# A Helical Minibinder on a MarR Family Regulator

The surface covered by the binder combined a patch of aromatic and aliphatic side chains, a polar stretch of helix bearing glutamates, and a loop presenting a leucine. It belonged to a MarR family winged helix-turn-helix transcriptional regulator from an unclassified Planococcus. All structures and binding effects described here were predicted by computer, and none was measured in a laboratory.

Target sequence: MENITVKTKLDQFFEKSQSLERIYEEYALSKGLTYMSFTVLGIIYDNPESCTQKLIVDRSLYTKQSVNLIIKSFWQDGYVELKEDPADRRNKKIYFTGKGRIYADEVIGKLQNVEKQAMEQLSDDQWEQLLQMVDVFEKKFLSGMADLLSSNA

Starting binder, 69 residues: SRPLDPKEALLLFLLVFIQFAKREGDREKYESAVRRFARHSGVSPEAIRKDPEKAFRDIIRRHDEQARQ

Co-folded model of the target and the binder:
């Protein structure tokens, strides 16, 4: 049995994470969605009474322009409607239409049920242990990279 | 310096992997990491290949500016 090196462990981690992401990408494509539009649809679905353009931009890291184009596409397809926020007439809230809710339940809702069933294969303790292990690596990695990036300034 | 949120942390991780794969000449892993970065950031693969560190810094700067508005 060969010893696992740092390179091999990093490759294994990336391979696992990539295989999971590929499933999501292929699923989005199978529904006729770009990955970006799939992401935005999910944000709206998770925030059905409180979704705004600003929320989507903040949660996705996409540009305002990209988010606006996607929202317009959903509006053109009859999936969403936009209403002015009484507290801020420039900050429109995004709501599913009846057609949009049926579509989002089929696309996002069914996916979330699959995710829930997969997550339930782990106990709460196992899930906490997994998150703690990821947190240990992430904390040291992020602090080291922040230092490296600031030294290039 | 503020802590990165989970999505920003993912982008930083992918930036490091892009640079690592490029230095080792692993074209398949390099292109995979570039495409993942593009999916999560909305930045074109071409822009990422040209200067991935700049792409990352520009995203973080824009996100900070949007949070202040």
């Amino acid at each position: 049995m060969e010893n696992i090196t740092v390179k091999t462990k990093l490759d294994q981690f990336f391979e696992k994470s990539q295989s999971l992401e590929r499933i999501y990408e292929e699923y989005a494509l199978s529904k006729g969605l770009t990955y970006m539009s799939f992401t935005v649809l999910g944000i709206i679905y998770d925030n059905p009474e409180s979704c705004t353009q600003k929320l989507i931009v903040d949660r996705s890291l996409y540009t305002k322009q990209s988010v606006n184009l996607i929202i317009k596409s959903f509006w053109q397809d009859g999936y969403v409607e936009l209403k002015e926020d009484p507290a801020d007439r420039r900050n429109k809230k995004i709501y599913f239409t009846g057609k949009g809710r049926i579509y989002a339940d089929e696309v996002i809702g069914k996916l979330q049920n699959v995710e829930k069933q997969a997550m339930e294969q782990l106990s709460d303790d196992q899930w906490e242990q997994l998150l703690q292990m990821v947190d240990v690596f992430e904390k040291k990695f992020l602090s080291g990279m922040a230092d490296l990036l600031s030294s290039n300034a | 310096s503020r802590p990165l949120d989970p999505k920003e942390a993912l982008l930083l991780f992918l930036l490091v992997f892009i640079q690592f794969a490029k230095r080792e000449g692993d074209r398949e892993k390099y292109e995979s990491a570039v495409r993942r970065f593009a999916r999560h950031s909305g930045v074109s693969p071409e822009a990422i290949r040209k200067d991935p560190e700049k792409a990352f810094r520009d995203i973080i700067r824009r996100h900070d500016e949007q949070a202040r508005q």

Each step applied one or more edits to the parent sequence, meaning the best design up to that point, and was judged against it.

## The second helix and the target's Glu21

The first step changed the binder's Ala9 to Gln, Leu15 to Glu and His40 to Tyr, and it came out behind in the prediction. In the first helix, Ala9 had rested against the target's Leu142 and Leu15 had grazed its Leu149. In the second, His40 had hydrogen-bonded to the target's Glu21 and lain against Tyr35. The variant could not be placed reliably on the target. Polar groups beside leucines and a bulkier ring at position 40 were all plausible liabilities, but their effects could not be separated.

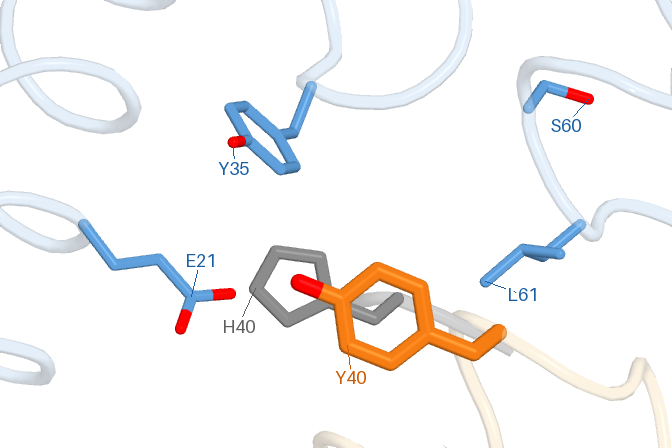
His40 to Tyr beside the target's Glu21, Tyr35, Ser60 and Leu61, with the old side chain gray, the new one orange and target residues blue. Here and below, any dashes link polar atoms that lie close in one sampled model; the text follows the consensus of the predictions, so the two can differ.

Changing His40 to Ser alone was predicted to weaken binding, again without a dependable placement. Serine can donate a hydrogen bond, but it was probably too short to reach the target's Glu21, and it had no ring to lay against Tyr35.

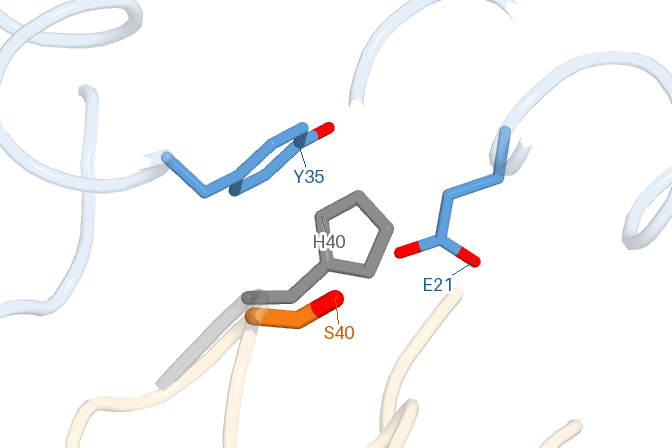
His40 to Ser, with the target's Glu21 and Tyr35.

Phe17 to Leu, Arg36 to Val and Arg62 to Gln together gave a poorer predicted binder. Phe17 had touched the target's Phe14, Arg36 had formed a salt bridge with its Glu21 and a hydrogen bond with Ser17, and Arg62, in the fourth helix, had bonded to the backbone of its Leu61. The variant's position was uncertain, and no single edit could be blamed, although valine could supply neither of Arg36's polar bonds.

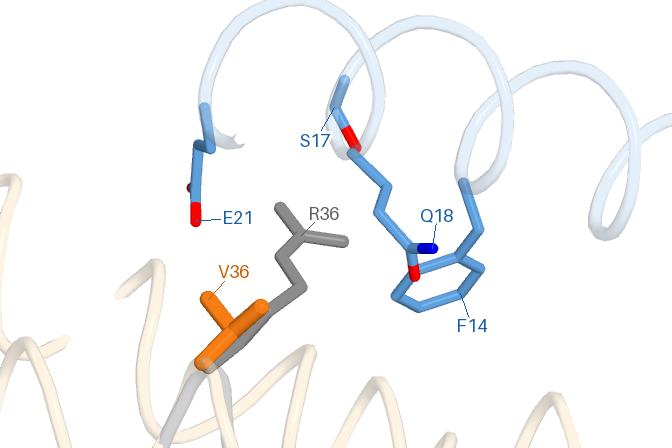
Arg36 to Val, laid onto the earlier design's pose, with the target's Phe14, Ser17, Gln18 and Glu21.

## The Leu61 loop and the target's first helix

Lys7 to Pro, near the start of the binder's first helix, was predicted to boost binding. The lysine had stretched along the target's Arg59, Ser60 and Leu61, bonding to the Arg59 backbone, whereas proline touched only Leu61. Elsewhere, the binder's Ile59 met Leu61, His63 bonded to the backbone of target Ser60, and Gln66 reached target Val57, while Phe20 left target Lys7. Proline suits the first turn of a helix and may have let the fourth helix settle closer to the loop. The edit was carried forward.

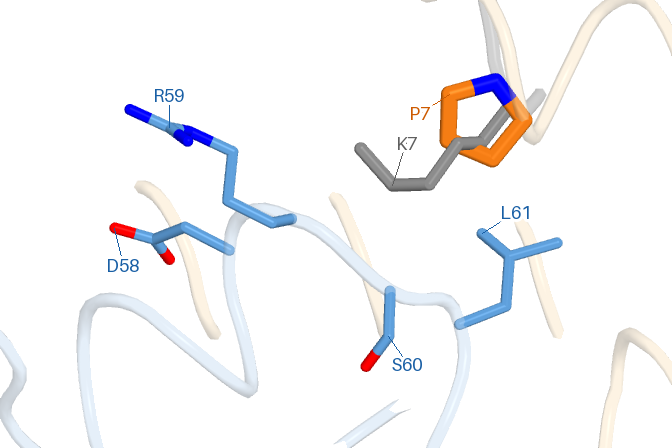
Lys7 to Pro, with the target's Asp58, Arg59, Ser60 and Leu61.

With Arg36 to Leu, the design fell far behind in the prediction and lost any well-defined position. Leucine offered a hydrocarbon surface but could replace neither the salt bridge to the target's Glu21 nor the hydrogen bond to Ser17. Because the edit stood alone, it suggested that this polar stretch needed a polar partner.

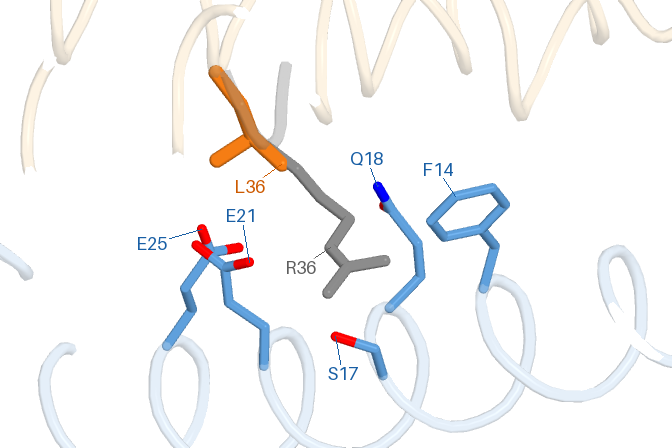
Arg36 to Leu, with the target's Phe14, Ser17, Gln18, Glu21 and Glu25.

The combination of Phe17 to Gln, Phe20 to Ile and Ala67 to Gln was superior by the score. Gln17 still lay against the target's Phe14, while Ile20 gave up the phenylalanine's contact with target Leu10. Position 67, which had only brushed the target's Lys54 and Asp58, now made a backbone hydrogen bond with Lys54. That bond may have helped, but the credit could not be divided. All three edits entered the parent sequence.

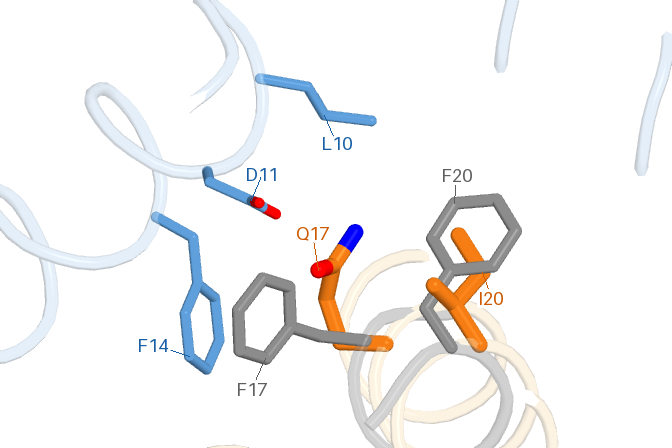
Phe17 to Gln and Phe20 to Ile, with the target's Leu10, Asp11 and Phe14.

Glu8 to Pro was predicted to weaken binding sharply, and no trustworthy complex emerged. The glutamate had only skimmed the target's Leu61, so lost contact explained little. A second proline directly after Pro7 may have distorted the start of the helix.

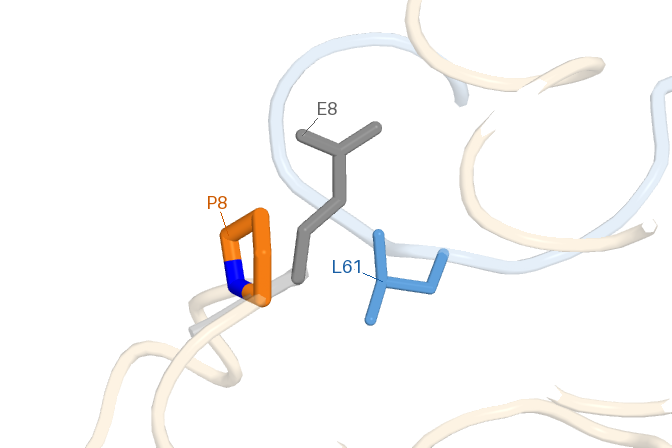
Glu8 to Pro, with the target's Leu61.

The next step changed Leu11 to Val, Gln17 to Leu and Arg36 to Asn, and it was inferior by the score. Val11 stayed against the target's Leu61, and Leu17 against its Phe14. Asn36, however, made only glancing contact with the target's Gln18 and Glu21, without arginine's salt bridge or its bond to Ser17. That was the likeliest cause, though it was not tested alone.

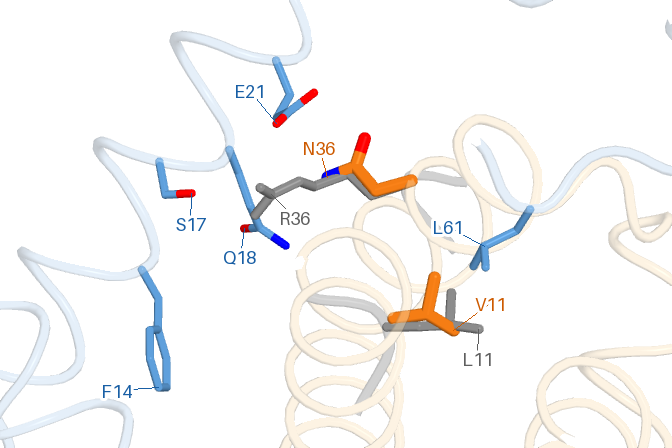
Arg36 to Asn and Leu11 to Val, with the target's Phe14, Ser17, Gln18, Glu21 and Leu61.

Lys29 to His, His40 to Met and Phe56 to Val made a much poorer predicted binder. His29 remained against the target's Phe14 but lost the salt bridge to Asp11. Met40 lost the hydrogen bond to target Glu21 and only brushed Leu61 and Tyr62. Val56, like the phenylalanine, scarcely met target Leu149. The binder's Arg35 also came near the like-charged target Arg22. Losing polar partners for both acidic residues probably contributed.

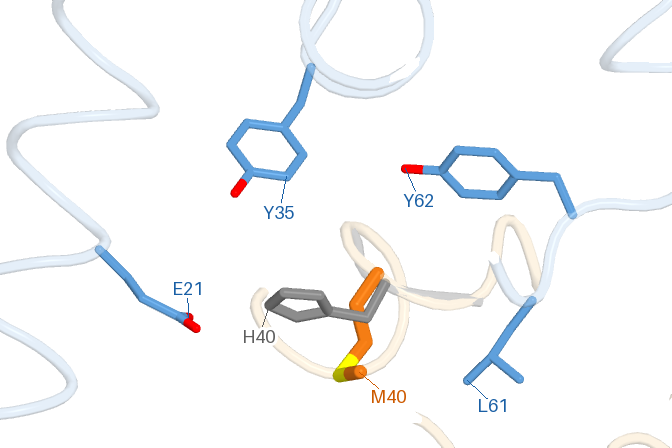
His40 to Met, with the target's Glu21, Tyr35, Leu61 and Tyr62.

## Side chains around the target's Leu61 and Asp58

Ile59 to Val, in the binder's fourth helix, came out ahead in the prediction and was retained. Both side chains rested against the target's Leu61, so the contacts did not explain the gain. Valine, shorter by one carbon, may simply have fitted more comfortably.

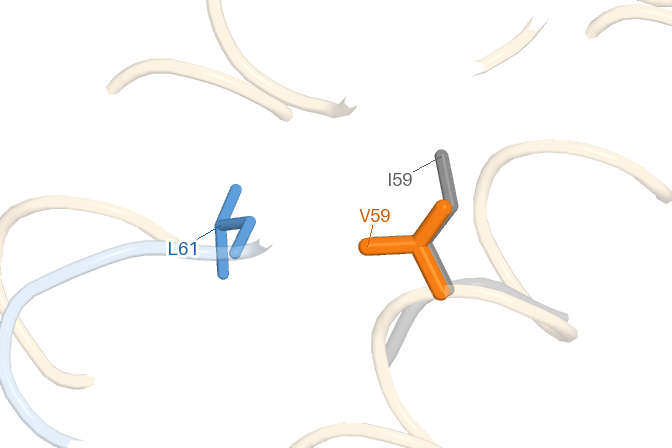
Ile59 to Val, with the target's Leu61.

Pro7 to Lys, Gln17 to Phe and Gln67 to Ala, all returns to starting residues, were together predicted to diminish binding greatly. Lys7 again lay along the target's Arg59, Ser60 and Leu61, without its former hydrogen bond. Phe17 touched target Leu10 and Phe14, while the binder's Phe13 traded target Phe14 for Phe137. Ala67 lost the bond to target Lys54 and the contact with Asp58. The result supported the earlier edits as a group.

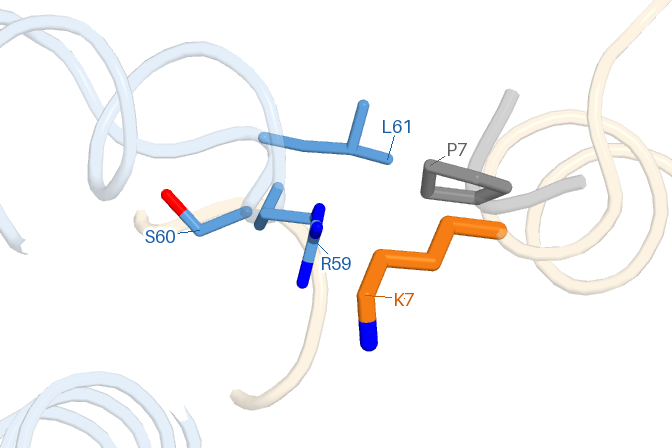
Pro7 to Lys, with the target's Arg59, Ser60 and Leu61.

Ser41 to Asn, in the second helix, was inferior by the score. Serine had lightly touched the target's Leu61 and Tyr62, and asparagine sat more fully against Leu61. More contact was therefore not enough, perhaps because a polar amide made a poor neighbour for leucine.

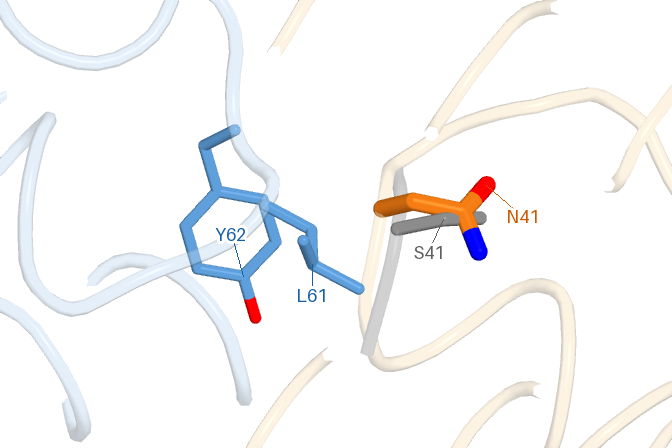
Ser41 to Asn, with the target's Leu61 and Tyr62.

Glu8 to Asp with Gln19 to Arg came out far behind in the prediction. Position 8 lost its faint contact with the target's Leu61, and position 19 had no lasting target contact before or after. The binder's Ala9 reached target Glu138, and its Arg35 approached target Arg22. That possible repulsion aside, the contacts offered little explanation for so large a decline.

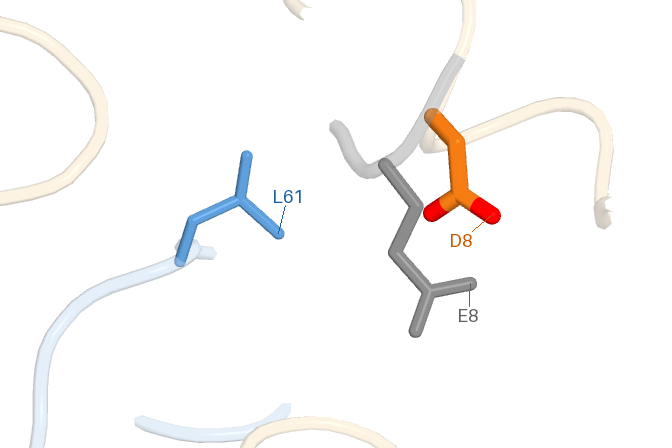
Glu8 to Asp, with the target's Leu61.

Pairing Leu11 to Ala with Gln67 to His was predicted to diminish binding. His67 kept the backbone bond with the target's Lys54 and added a hydrogen bond to Asp58, but Ala11 largely withdrew from Leu61. Although the binder's Pro7 and Ser41 gained loop contacts, its Phe13 left target Phe141, and its Glu24 and Arg35 lost salt bridges to target Lys7 and Glu25. These losses may have outweighed the new bond.

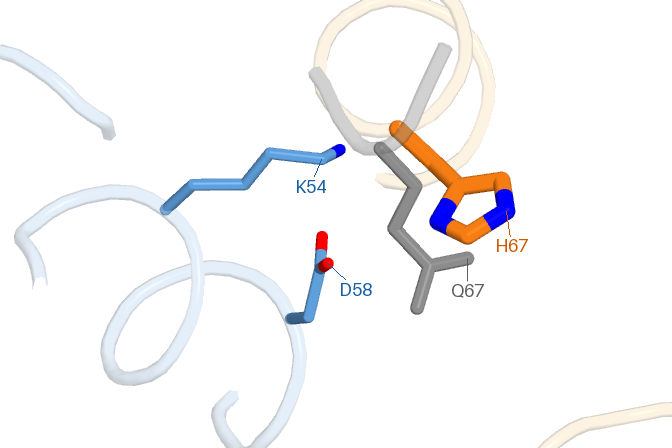
Gln67 to His, with the target's Lys54 and Asp58.

## The hydrophobic patch and the second helix

Ala9 to Thr and Val16 to Ala, both in the first helix, yielded a better predicted binder and were kept. Thr9 held the contact with the target's Leu142 and extended to Glu138. Ala16 stayed against target Phe141 but no longer reached Met145, and the salt bridge from binder Glu24 to target Lys7 disappeared. Adding bulk at one point and removing it at another may have seated the helix better, though neither edit was isolated.

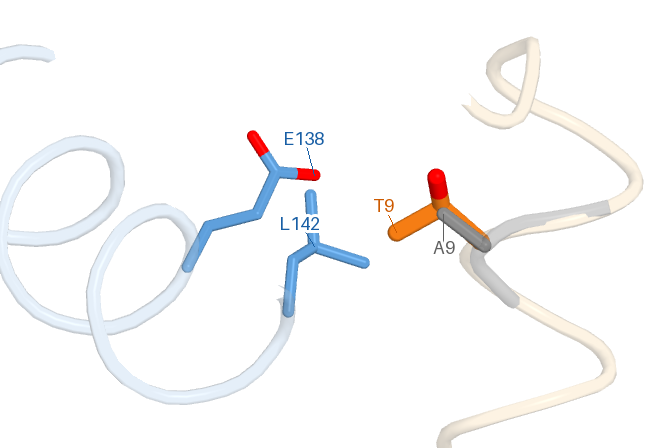
Ala9 to Thr, with the target's Glu138 and Leu142.

Arg36 to Thr was predicted to weaken binding. Threonine hydrogen-bonded to the target's Gln18 and touched Glu21, but the salt bridge and the bond to Ser17 were gone. The binder's Arg39 also lost its salt bridge to Glu21, and new contacts from Leu12, Leu15 and Gln17 did not compensate. As with the other replacements here, arginine's reach and charge seemed to be what was missing.

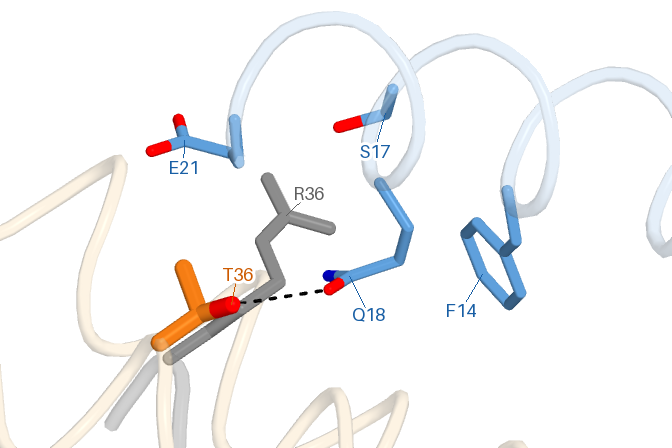
Arg36 to Thr, with the target's Phe14, Ser17, Gln18 and Glu21.

Ser41 to Thr was predicted to strengthen binding and was adopted. Threonine settled against the target's Leu61, while the binder's Leu12 met target Leu142 and Glu53 met target Leu149. Asparagine had also reached Leu61, so the difference probably lay in the kind of contact: threonine kept serine's hydroxyl and added a methyl group suited to leucine.

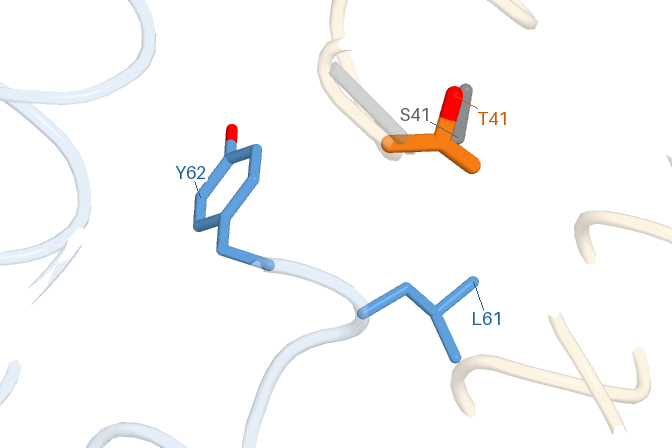
Ser41 to Thr, with the target's Leu61 and Tyr62.

## The whole interface

That step produced the best design overall, a far better predicted binder than the start, with a confidently modelled interface. It carried Pro7, Thr9, Ala16, Gln17, Ile20, Thr41, Val59 and Gln67.

Final binder: SRPLDPPETLLLFLLAQIQIAKREGDREKYESAVRRFARHTGVSPEAIRKDPEKAFRDVIRRHDEQQRQ

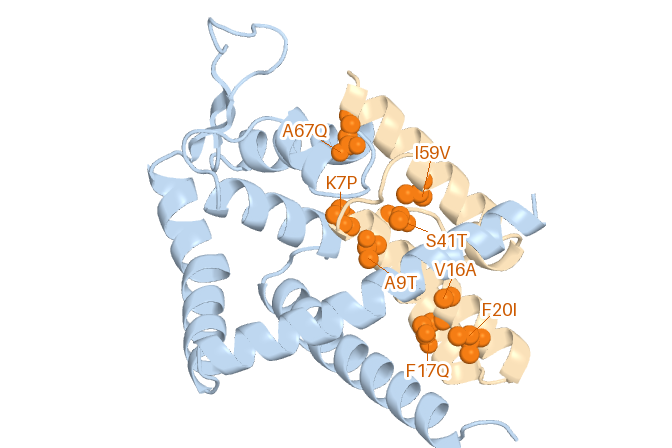
The final complex, with the target pale blue, the binder pale orange and side chains that differ from the start as orange spheres.

At the target's Glu21, the predictions favored a long cation at binder position 36 and a hydrogen-bonding histidine at 40, with Arg39 bridging to Glu21 and Glu25 alongside. Around the target's Leu61 they favored compact, largely nonpolar surfaces from the binder's Pro7, Leu11, Thr41 and Val59, while its Arg62, His63, Gln66 and Gln67 made backbone hydrogen bonds nearby. The target's Phe14, Phe141, Leu142 and Met145 were covered by the binder's unedited Leu12 and Phe13, with small residues at 9 and 16 favored as a pair.

The predictions argued against replacing the binder's Arg36 or His40, putting asparagine at 41, or placing proline at 8 directly after Pro7. They rewarded matching size and chemistry more consistently than simply adding contacts.